Scientist: The target is a ribbon-helix-helix domain antitoxin from a Eubacteriales toxin-antitoxin system.

Target sequence: MLSKNVFIDGIERLVLEYKDKGFDMTKEKAEQWYSFMKNMSESEFNRKIDNCLMTCRRSPTMADVLDIKDNPNETQRPQIPYI

Starting nanobody, numbered sequentially: QVQLQESGGGLVQAGSSLRLACAATGSEFSLYSLGWYRQAPGKQRGMVAIIFRLGSTRYADSVKGRFTISRDNAKNTVYLQMNSLKPEDTATYYCHASRRRWDDDDFTRENYWGQGTQVTVSS

Co-folded model of the target and the binder:
Amino acid sequence: MLSKNVFIDGIERLVLEYKDKGFDMTKEKAEQWYSFMKNMSESEFNRKIDNCLMTCRRSPTMADVLDIKDNPNETQRPQIPYI
Amino acid sequence: QVQLQESGGGLVQAGSSLRLACAATGSEFSLYSLGWYRQAPGKQRGMVAIIFRLGSTRYADSVKGRFTISRDNAKNTVYLQMNSLKPEDTATYYCHASRRRWDDDDFTRENYWGQGTQVTVSS
Repeated sequence: MLSKNVFIDGIERLVLEYKDKGFDMTKEKAEQWYSFMKNMSESEFNRKIDNCLMTCRRSPTMADVLDIKDNPNETQRPQIPYI
Repeated sequence: QVQLQESGGGLVQAGSSLRLACAATGSEFSLYSLGWYRQAPGKQRGMVAIIFRLGSTRYADSVKGRFTISRDNAKNTVYLQMNSLKPEDTATYYCHASRRRWDDDDFTRENYWGQGTQVTVSS
């Protein structure tokens, strides 16, 4: 199981990067995220945090961290569909 | 509780190096993220470098490639190696320690600051 200490370390890295974009972490949000992530290995979790920090330009959702996409190949073509 | 004491500041010429150290009291040092912040007169305090408890680092763009943060959990100490110093690096440098507690009813972030050490870089 993913330790709470490793989980919190990764979340605090996200808070540092994204708080100016509106990211925060309440206890309730942390409990919810951990319930979905607790079965990851530490190395997989840290890779997902690293990937999020390298690619996500907005306040991340859980889906952004987990890298869940509607189409598996969309991560290779960053595109702004409109503004 | 954590108390932080900085050392290693001083007056140096541009192009010189300095190594700052910050000694912490407390047996839980390894649970903290550690960082260095700096403040010049009339400016807001800004992040210089952070080292998270598991070893990830982050640097301000203005210091990348010149400054290196490191930690020694056995000595309860965080370091900032500052190379190729510029007059723009002149500031009071502050040590910072933080952690997010997560216990049954506790989800607070602890923050602790040192008193600061002056670094002055003359041209």

Colleague: All structures and binding changes here are predictions, not measurements.

Scientist: The first round changes the binder's phenylalanine 52 to serine, arginine 100 to glutamine and aspartate 103 to phenylalanine. What happens?

Colleague: Phe52, in CDR2, rests on target Arg13 and Leu16. In CDR3, Arg100 lies against target Ile8 and salt-bridges Glu12, while Asp103 grazes Lys27. The combination is predicted to be strongly deleterious. No reliable pose emerges, perhaps because two anchors disappear together.

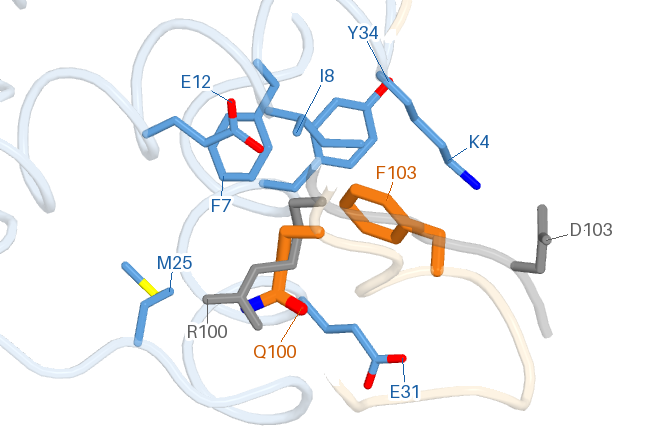
Aspartate 103 to phenylalanine and arginine 100 to glutamine near target Ile8, Glu12 and Tyr34, with old side chains gray, new ones orange and target residues blue. The close-ups each come from a single predicted structure, whose polar contacts are dashed; the text follows the consensus of the predictions, so the two can differ.

Scientist: What about arginine 53 to glutamate, arginine 100 to glycine and aspartate 105 to alanine?

Colleague: Arg53's backbone hydrogen-bonds to target Asp9, Arg100 holds Glu12, and Asp105 brushes Lys27. These mutations are predicted to be damaging. The binder shifts, Glu53 bonds to target Ser3 and Asn5, and Phe52 leaves Arg13 and Leu16. Losing positive charge probably suits this acidic patch poorly.

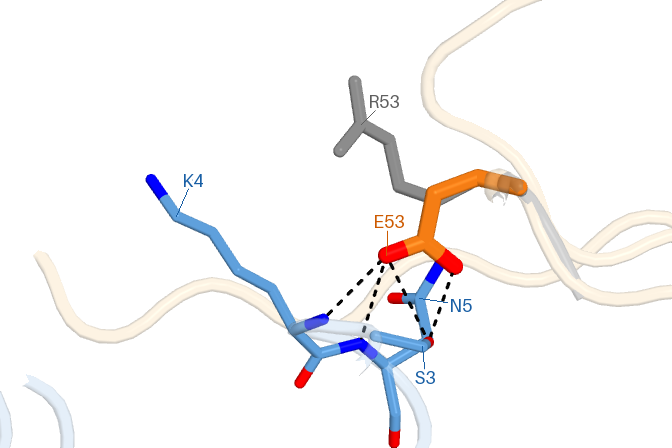
Arginine 53 to glutamate, with target Ser3, Lys4 and Asn5.

Scientist: And aspartate 103 to serine with aspartate 106 to glutamate?

Colleague: Asp103 skims target Lys27, and Asp106 has no lasting partner. The pair is predicted to be deleterious. Both replacements only graze Lys27, but binder Phe107 loses target Ile8, hinting at an indirect effect on the loop.

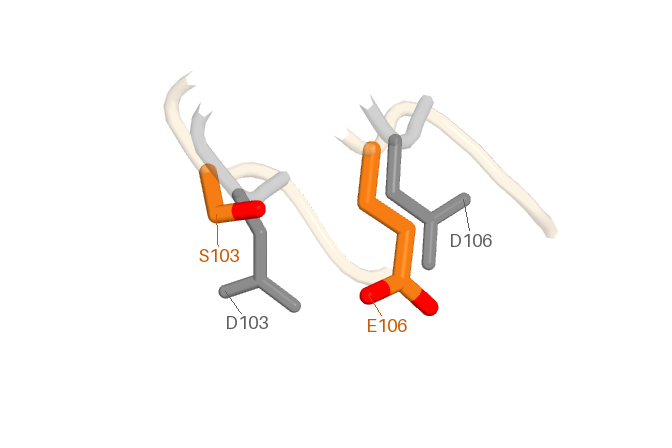
Aspartate 103 to serine and aspartate 106 to glutamate, with no target residue close enough to draw.

Scientist: Suppose we take phenylalanine 52 to arginine, aspartate 104 to asparagine and aspartate 105 to asparagine?

Colleague: Phe52 covers target Arg13 and Leu16, Asp104's backbone bonds to Lys27, and Asp105 brushes it. This round is predicted to be severely damaging. The asparagines keep those contacts, but Arg52 loses Leu16 and puts positive charge beside Arg13, so repulsion is a likely contributor.

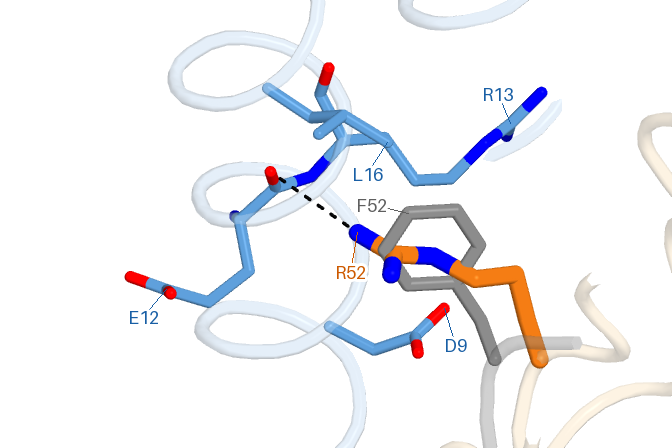
Phenylalanine 52 to arginine, with target Glu12, Arg13 and Leu16.

Scientist: How about phenylalanine 52 to leucine, arginine 53 to serine and leucine 54 to histidine?

Colleague: Phe52 spans target Arg13 and Leu16, Arg53 meets Asp9, and Leu54 sits against Val6 and Asp9. The set is predicted to be deleterious. Ser53 bonds to Asp9 and His54 to Arg13, but the Leu16 and Val6 contacts go. The hydrogen bonds apparently cannot replace that hydrophobic packing.

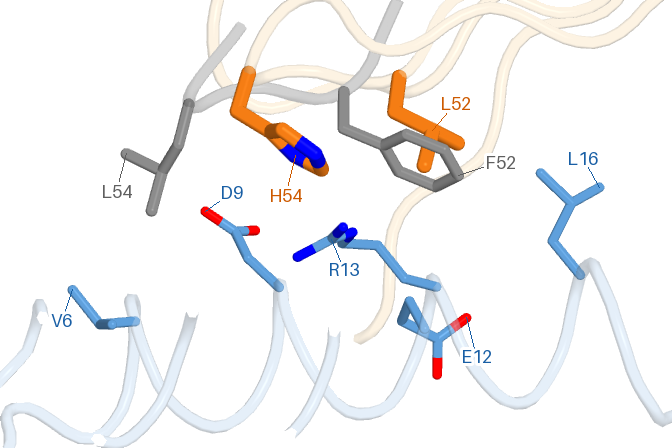
Phenylalanine 52 to leucine and leucine 54 to histidine, with target Val6, Arg13 and Leu16.

Scientist: Arginine 100 to methionine, with aspartate 103 to serine?

Colleague: Arg100 engages target Ile8 and Glu12, while Asp103 hardly reaches Lys27. The change is predicted to be neutral, so the starting sequence remains the working design. In a shifted pose, Met100 nestles against target Ile8, Glu12, Val15 and Met25. Hydrophobic contact may offset the lost salt bridge.

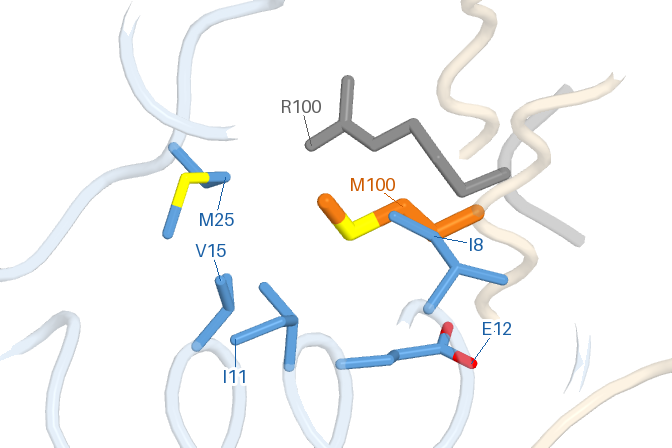
Arginine 100 to methionine, with target Ile8, Glu12, Val15 and Met25.

Scientist: What of aspartate 104 to leucine and aspartate 105 to alanine?

Colleague: Asp104 bonds to target Lys27 through its backbone, and Asp105 grazes it. Together they are predicted to be damaging. Both contacts survive, leaving the result unexplained, though negative charge near that lysine may matter.

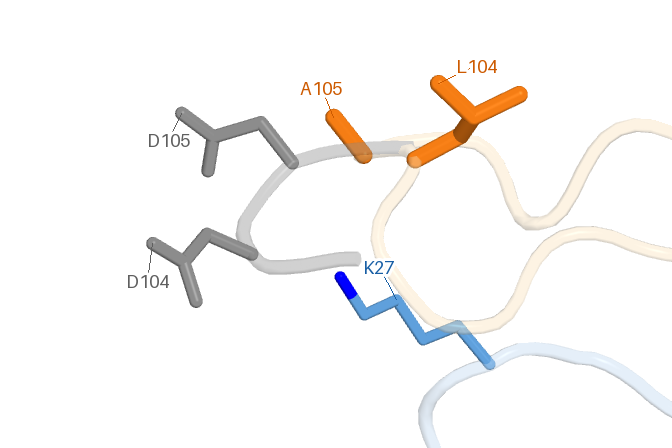
Aspartate 104 to leucine and aspartate 105 to alanine, with target Lys27.

Scientist: Take arginine 58 to asparagine, arginine 100 to lysine and arginine 109 to histidine.

Colleague: Arg58, in CDR2, leans on target Leu16 and pairs with Glu17. Arg100 and Arg109, in CDR3, both pair with Glu12. Replacing them is predicted to be highly deleterious. The model finds no dependable pose, plausibly because several salt bridges are disturbed at once.

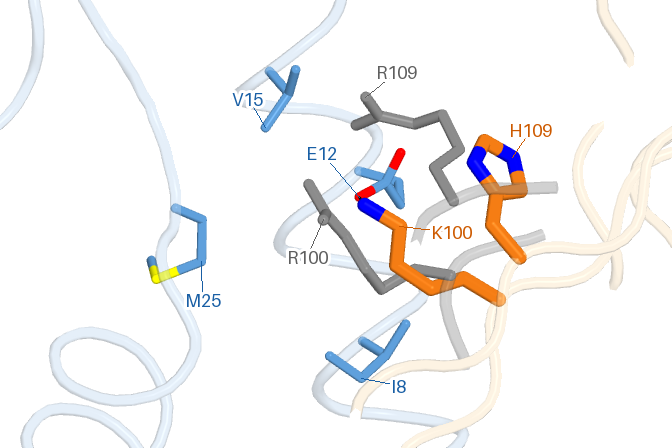
Arginine 100 to lysine and arginine 109 to histidine, with target Ile8, Glu12 and Met25.

Scientist: And phenylalanine 52 to asparagine with arginine 58 to tyrosine?

Colleague: Both old residues touch target Leu16, with Phe52 also on Arg13 and Arg58 on Glu17. This pair is predicted to be damaging. Tyr58 keeps Leu16 and bonds to Arg13, but forfeits the salt bridge. Asn52 holds nothing steadily, probably being too small and polar.

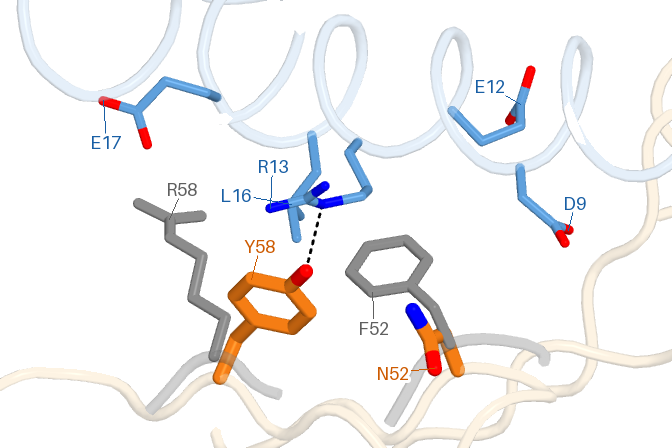
Arginine 58 to tyrosine and phenylalanine 52 to asparagine, with target Arg13, Leu16 and Glu17.

Scientist: What about isoleucine 50 to leucine, phenylalanine 52 to isoleucine and aspartate 103 to glycine?

Colleague: Ile50, in CDR2, touches target Leu16, Phe52 covers Arg13 and Leu16, and Asp103 skims Lys27. The trio is predicted to be beneficial and becomes the working design. Leu50 and Ile52 preserve the packing, Gly103 grazes target Lys4, and binder Arg53 gains a salt bridge to Asp9. Keeping the patch hydrophobic probably helps, though no single mutation can be credited.

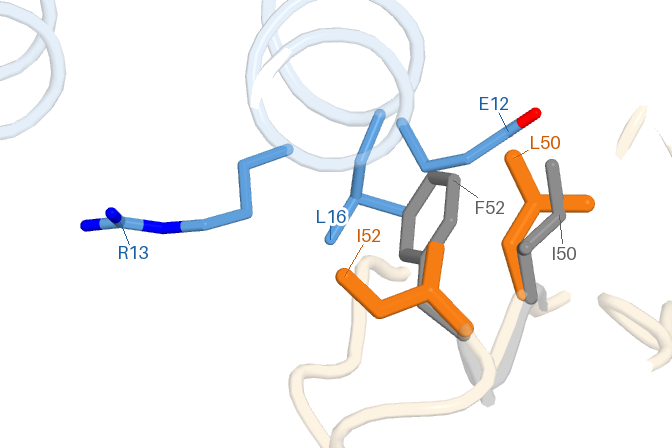
Phenylalanine 52 to isoleucine and isoleucine 50 to leucine, with target Glu12, Arg13 and Leu16.

Scientist: From there, serine 33 to alanine and arginine 100 to leucine?

Colleague: Ser33, in CDR1, brushes target Glu12. Arg100 now touches Ile8, salt-bridges Glu12 and Asp24, and bonds to Met25's backbone. The mutations are predicted to be deleterious. Ala33 has no steady partner and Leu100 keeps only Ile8, seemingly too little to replace that polar network.

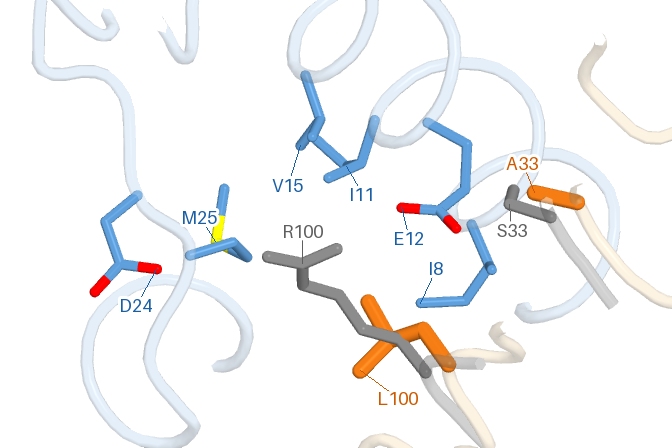
Arginine 100 to leucine and serine 33 to alanine, with target Ile8, Glu12 and Asp24.

Scientist: And isoleucine 52 to phenylalanine with arginine 100 to leucine?

Colleague: Ile52 lies on target Arg13 and Leu16, and Arg100 holds that same network. This version is predicted to be strongly damaging. Phe52 keeps both partners, but Leu100 again retains only Ile8. The pose shifts and binder Arg58 leaves Leu16, probably compounding the loss.

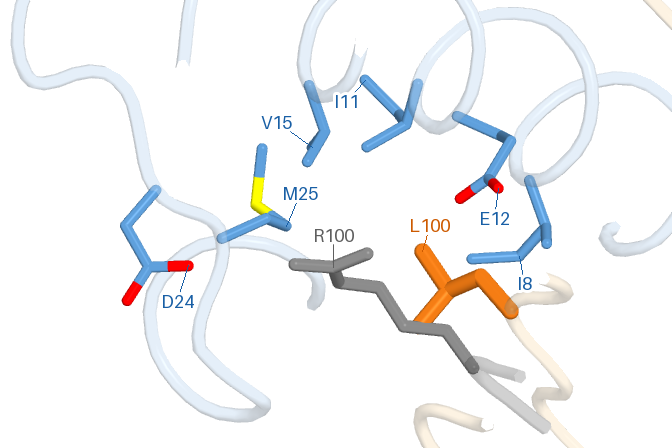
Arginine 100 to leucine, with target Ile8, Glu12, Asp24 and Met25.

Scientist: What if we combine serine 33 to alanine, isoleucine 52 to phenylalanine and arginine 100 to leucine?

Colleague: Ser33 and Arg100 start beside target Glu12, and Ile52 on Arg13 and Leu16. The result is predicted to be deleterious, though less so than the previous round. Phe52 and Leu100 now reach Glu12, and binder Arg53 salt-bridges it. Only Ala33 distinguishes these two rounds, so it may ease that rearrangement.

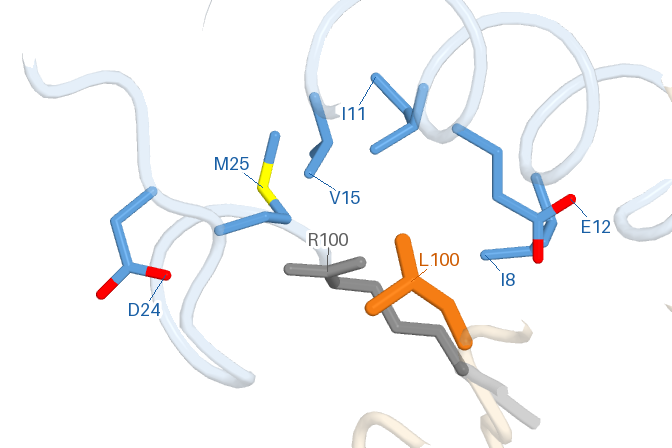
Arginine 100 to leucine, shown with target Ile8, Glu12 and Val15.

Scientist: Isoleucine 52 to methionine, leucine 54 to phenylalanine and arginine 109 to lysine?

Colleague: Ile52 meets target Arg13 and Leu16, Leu54 meets Asp9 and Arg13, and Arg109 pairs with Asp24. These are predicted to be severely damaging. Met52 trades Arg13 for Glu12, Phe54 merely grazes Asp9, and Lys109 finds no stable partner. Shape seems to matter even when hydrophobicity or charge is conserved.

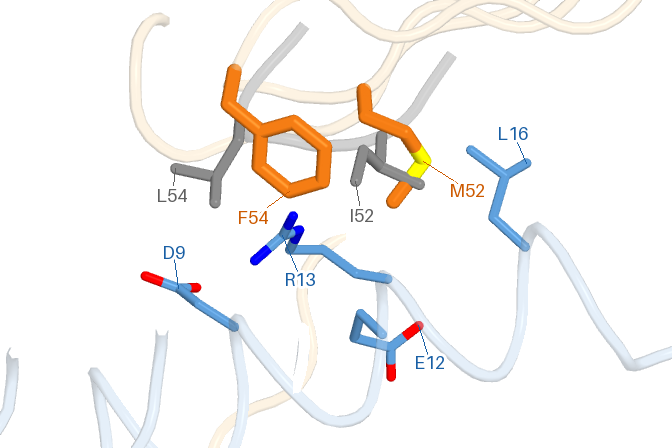
Isoleucine 52 to methionine and leucine 54 to phenylalanine, with target Asp9, Arg13 and Leu16.

Scientist: How do leucine 50 to tyrosine and isoleucine 52 to phenylalanine fare?

Colleague: Both old residues rest on target Leu16, and Ile52 also on Arg13. The pair is predicted to be advantageous and joins the working design. Tyr50 keeps Leu16, while Phe52 spans Glu12, Arg13 and Leu16. Binder Arg53 bonds to target Asn5, and Leu54 regains Val6. The rings may cover this helix face more fully.

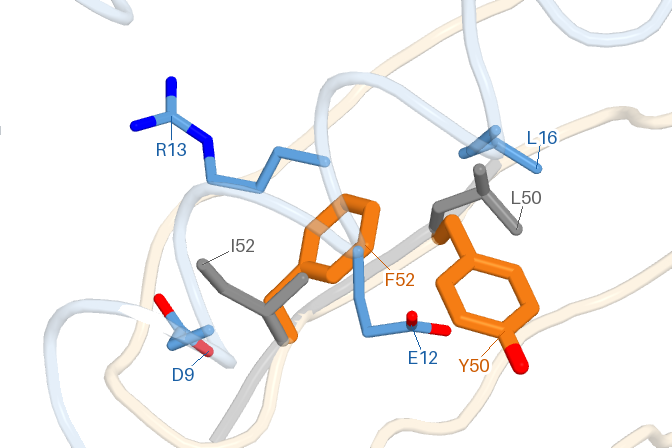
Isoleucine 52 to phenylalanine and leucine 50 to tyrosine, with target Glu12, Arg13 and Leu16.

Scientist: Then leucine 54 to valine, arginine 58 to isoleucine and aspartate 105 to alanine?

Colleague: Leu54 contacts target Val6 and Asp9, Arg58 holds Leu16 and Glu17, and Asp105 skims Lys27. The round is predicted to be strongly deleterious. All the replacements only graze the target. Val54 and Ile58 probably lack the reach, and the Glu17 salt bridge is gone.

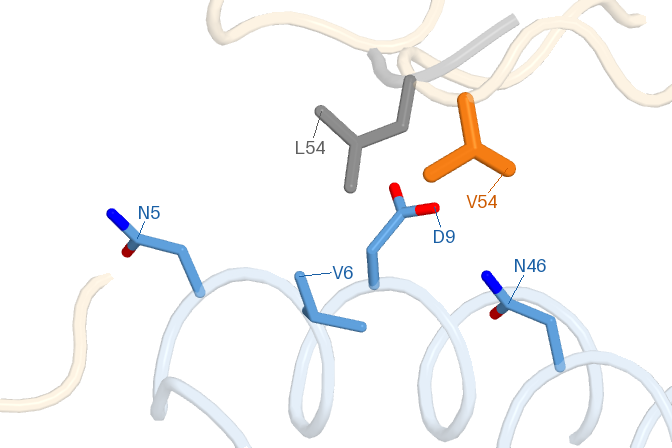
Leucine 54 to valine, with target Asn5, Val6 and Asp9.

Scientist: Tyrosine 50 to phenylalanine, with arginine 109 to asparagine?

Colleague: Tyr50 lies against target Leu16, and Arg109 now pairs with Glu12. This is predicted to be highly damaging. Phe50 keeps Leu16, but Asn109 loses its hold on the target. The missing salt bridge is a likely cause, although tyrosine's hydroxyl could also matter.

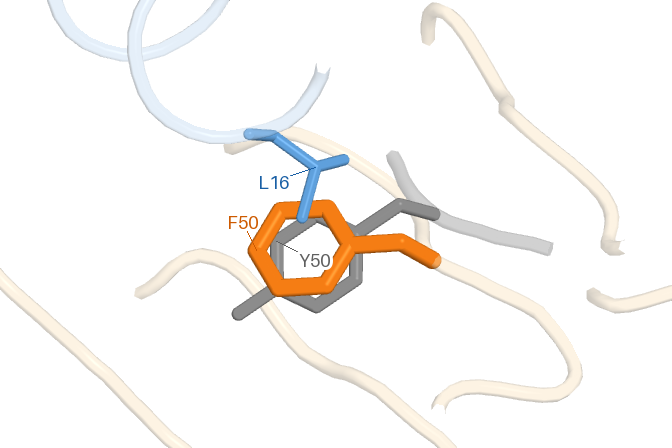
Tyrosine 50 to phenylalanine, with target Leu16.

Scientist: What about serine 33 to alanine and arginine 100 to leucine on this working design?

Colleague: Here Ser33 has no steady contact, while Arg100 touches target Ile8 and salt-bridges Glu12. The pair is predicted to be beneficial and is carried forward. Ala33 brushes Glu12. Leu100 sits against Ile8 and Glu12, bonding to the latter through its backbone, and binder Arg53 takes up the salt bridge. This sequence differs from round 13 only in having Tyr50 instead of Leu50, so the tyrosine appears to make the exchange worthwhile.

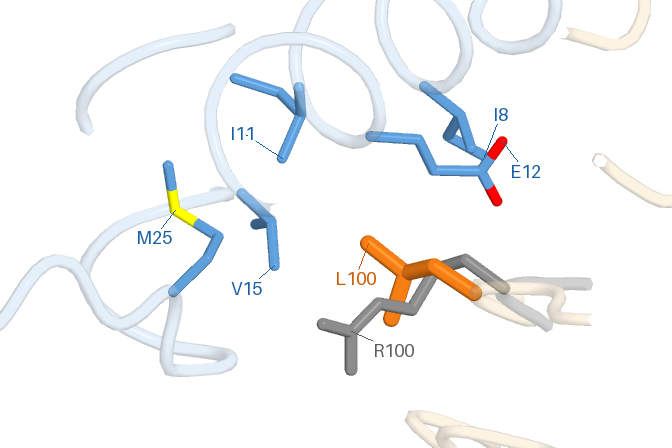
Arginine 100 to leucine, with target Ile8, Glu12, Val15 and Met25.

Scientist: And arginine 58 to tyrosine with phenylalanine 107 to tryptophan?

Colleague: Arg58 holds target Leu16 and Glu17, and Phe107 rests on Met25, Thr26, Lys27 and Ala30. These mutations are predicted to be deleterious. Trp107 gains no partners, and Tyr58 keeps Leu16 but loses the Glu17 salt bridge, which may explain the decline.

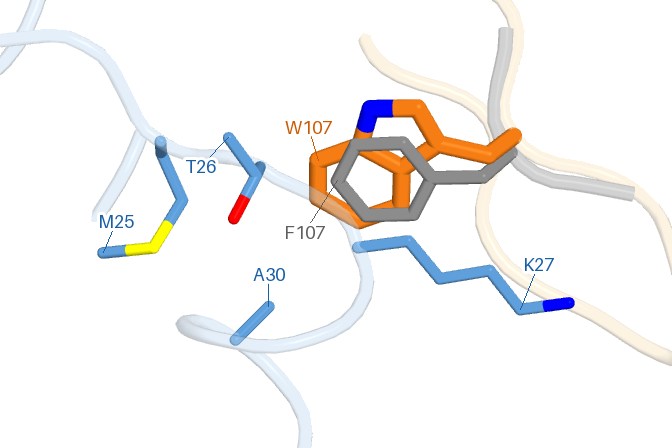
Phenylalanine 107 to tryptophan, with target Met25, Thr26, Lys27 and Ala30.

Scientist: Which design comes out best overall?

Colleague: The one from round 18, with Ala33, Tyr50, Leu100 and Gly103. It is predicted to bind far better than the start, with a confidently modelled interface.

Final sequence: QVQLQESGGGLVQAGSSLRLACAATGSEFSLYALGWYRQAPGKQRGMVAYIFRLGSTRYADSVKGRFTISRDNAKNTVYLQMNSLKPEDTATYYCHASRLRWGDDDFTRENYWGQGTQVTVSS

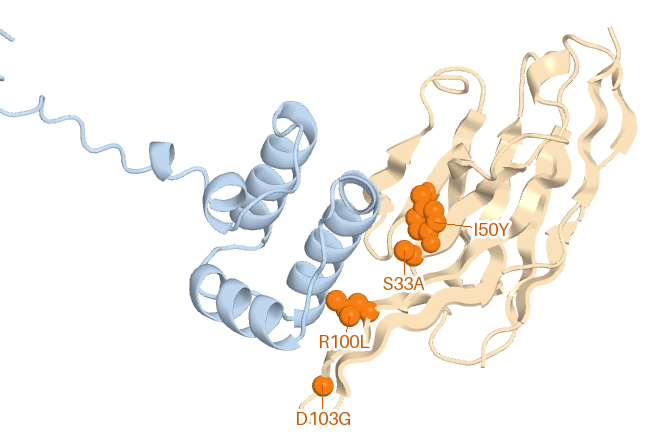
The final complex, with the target pale blue, the binder pale orange and side chains that differ from the start as orange spheres.

Scientist: So what does this target want from a binder?

Colleague: The predictions favor hydrophobic cover on its helices, edged by arginines. In CDR2, that means Tyr50 and Phe52 over target Leu16, and Leu54 on Val6. In CDR3, Trp102, never varied, lies among target Phe7, Ile8, Ala30 and Tyr34, while Phe107 covers Met25 through Lys27. Binder Arg53, Arg58 and Arg109 pair with target Glu12, Glu17 and Asp24, respectively. Leucine at binder position 100 is favored alongside Ala33 and Tyr50, but not with Leu50.

They disfavor polar or positive residues at binder position 52, replacing Leu54, and removing arginines whose salt bridges nothing takes over. Changing the binder's aspartates 104 to 106 also looks unfavorable, despite their sparse contacts. Because mutations come in groups, these preferences remain inferences.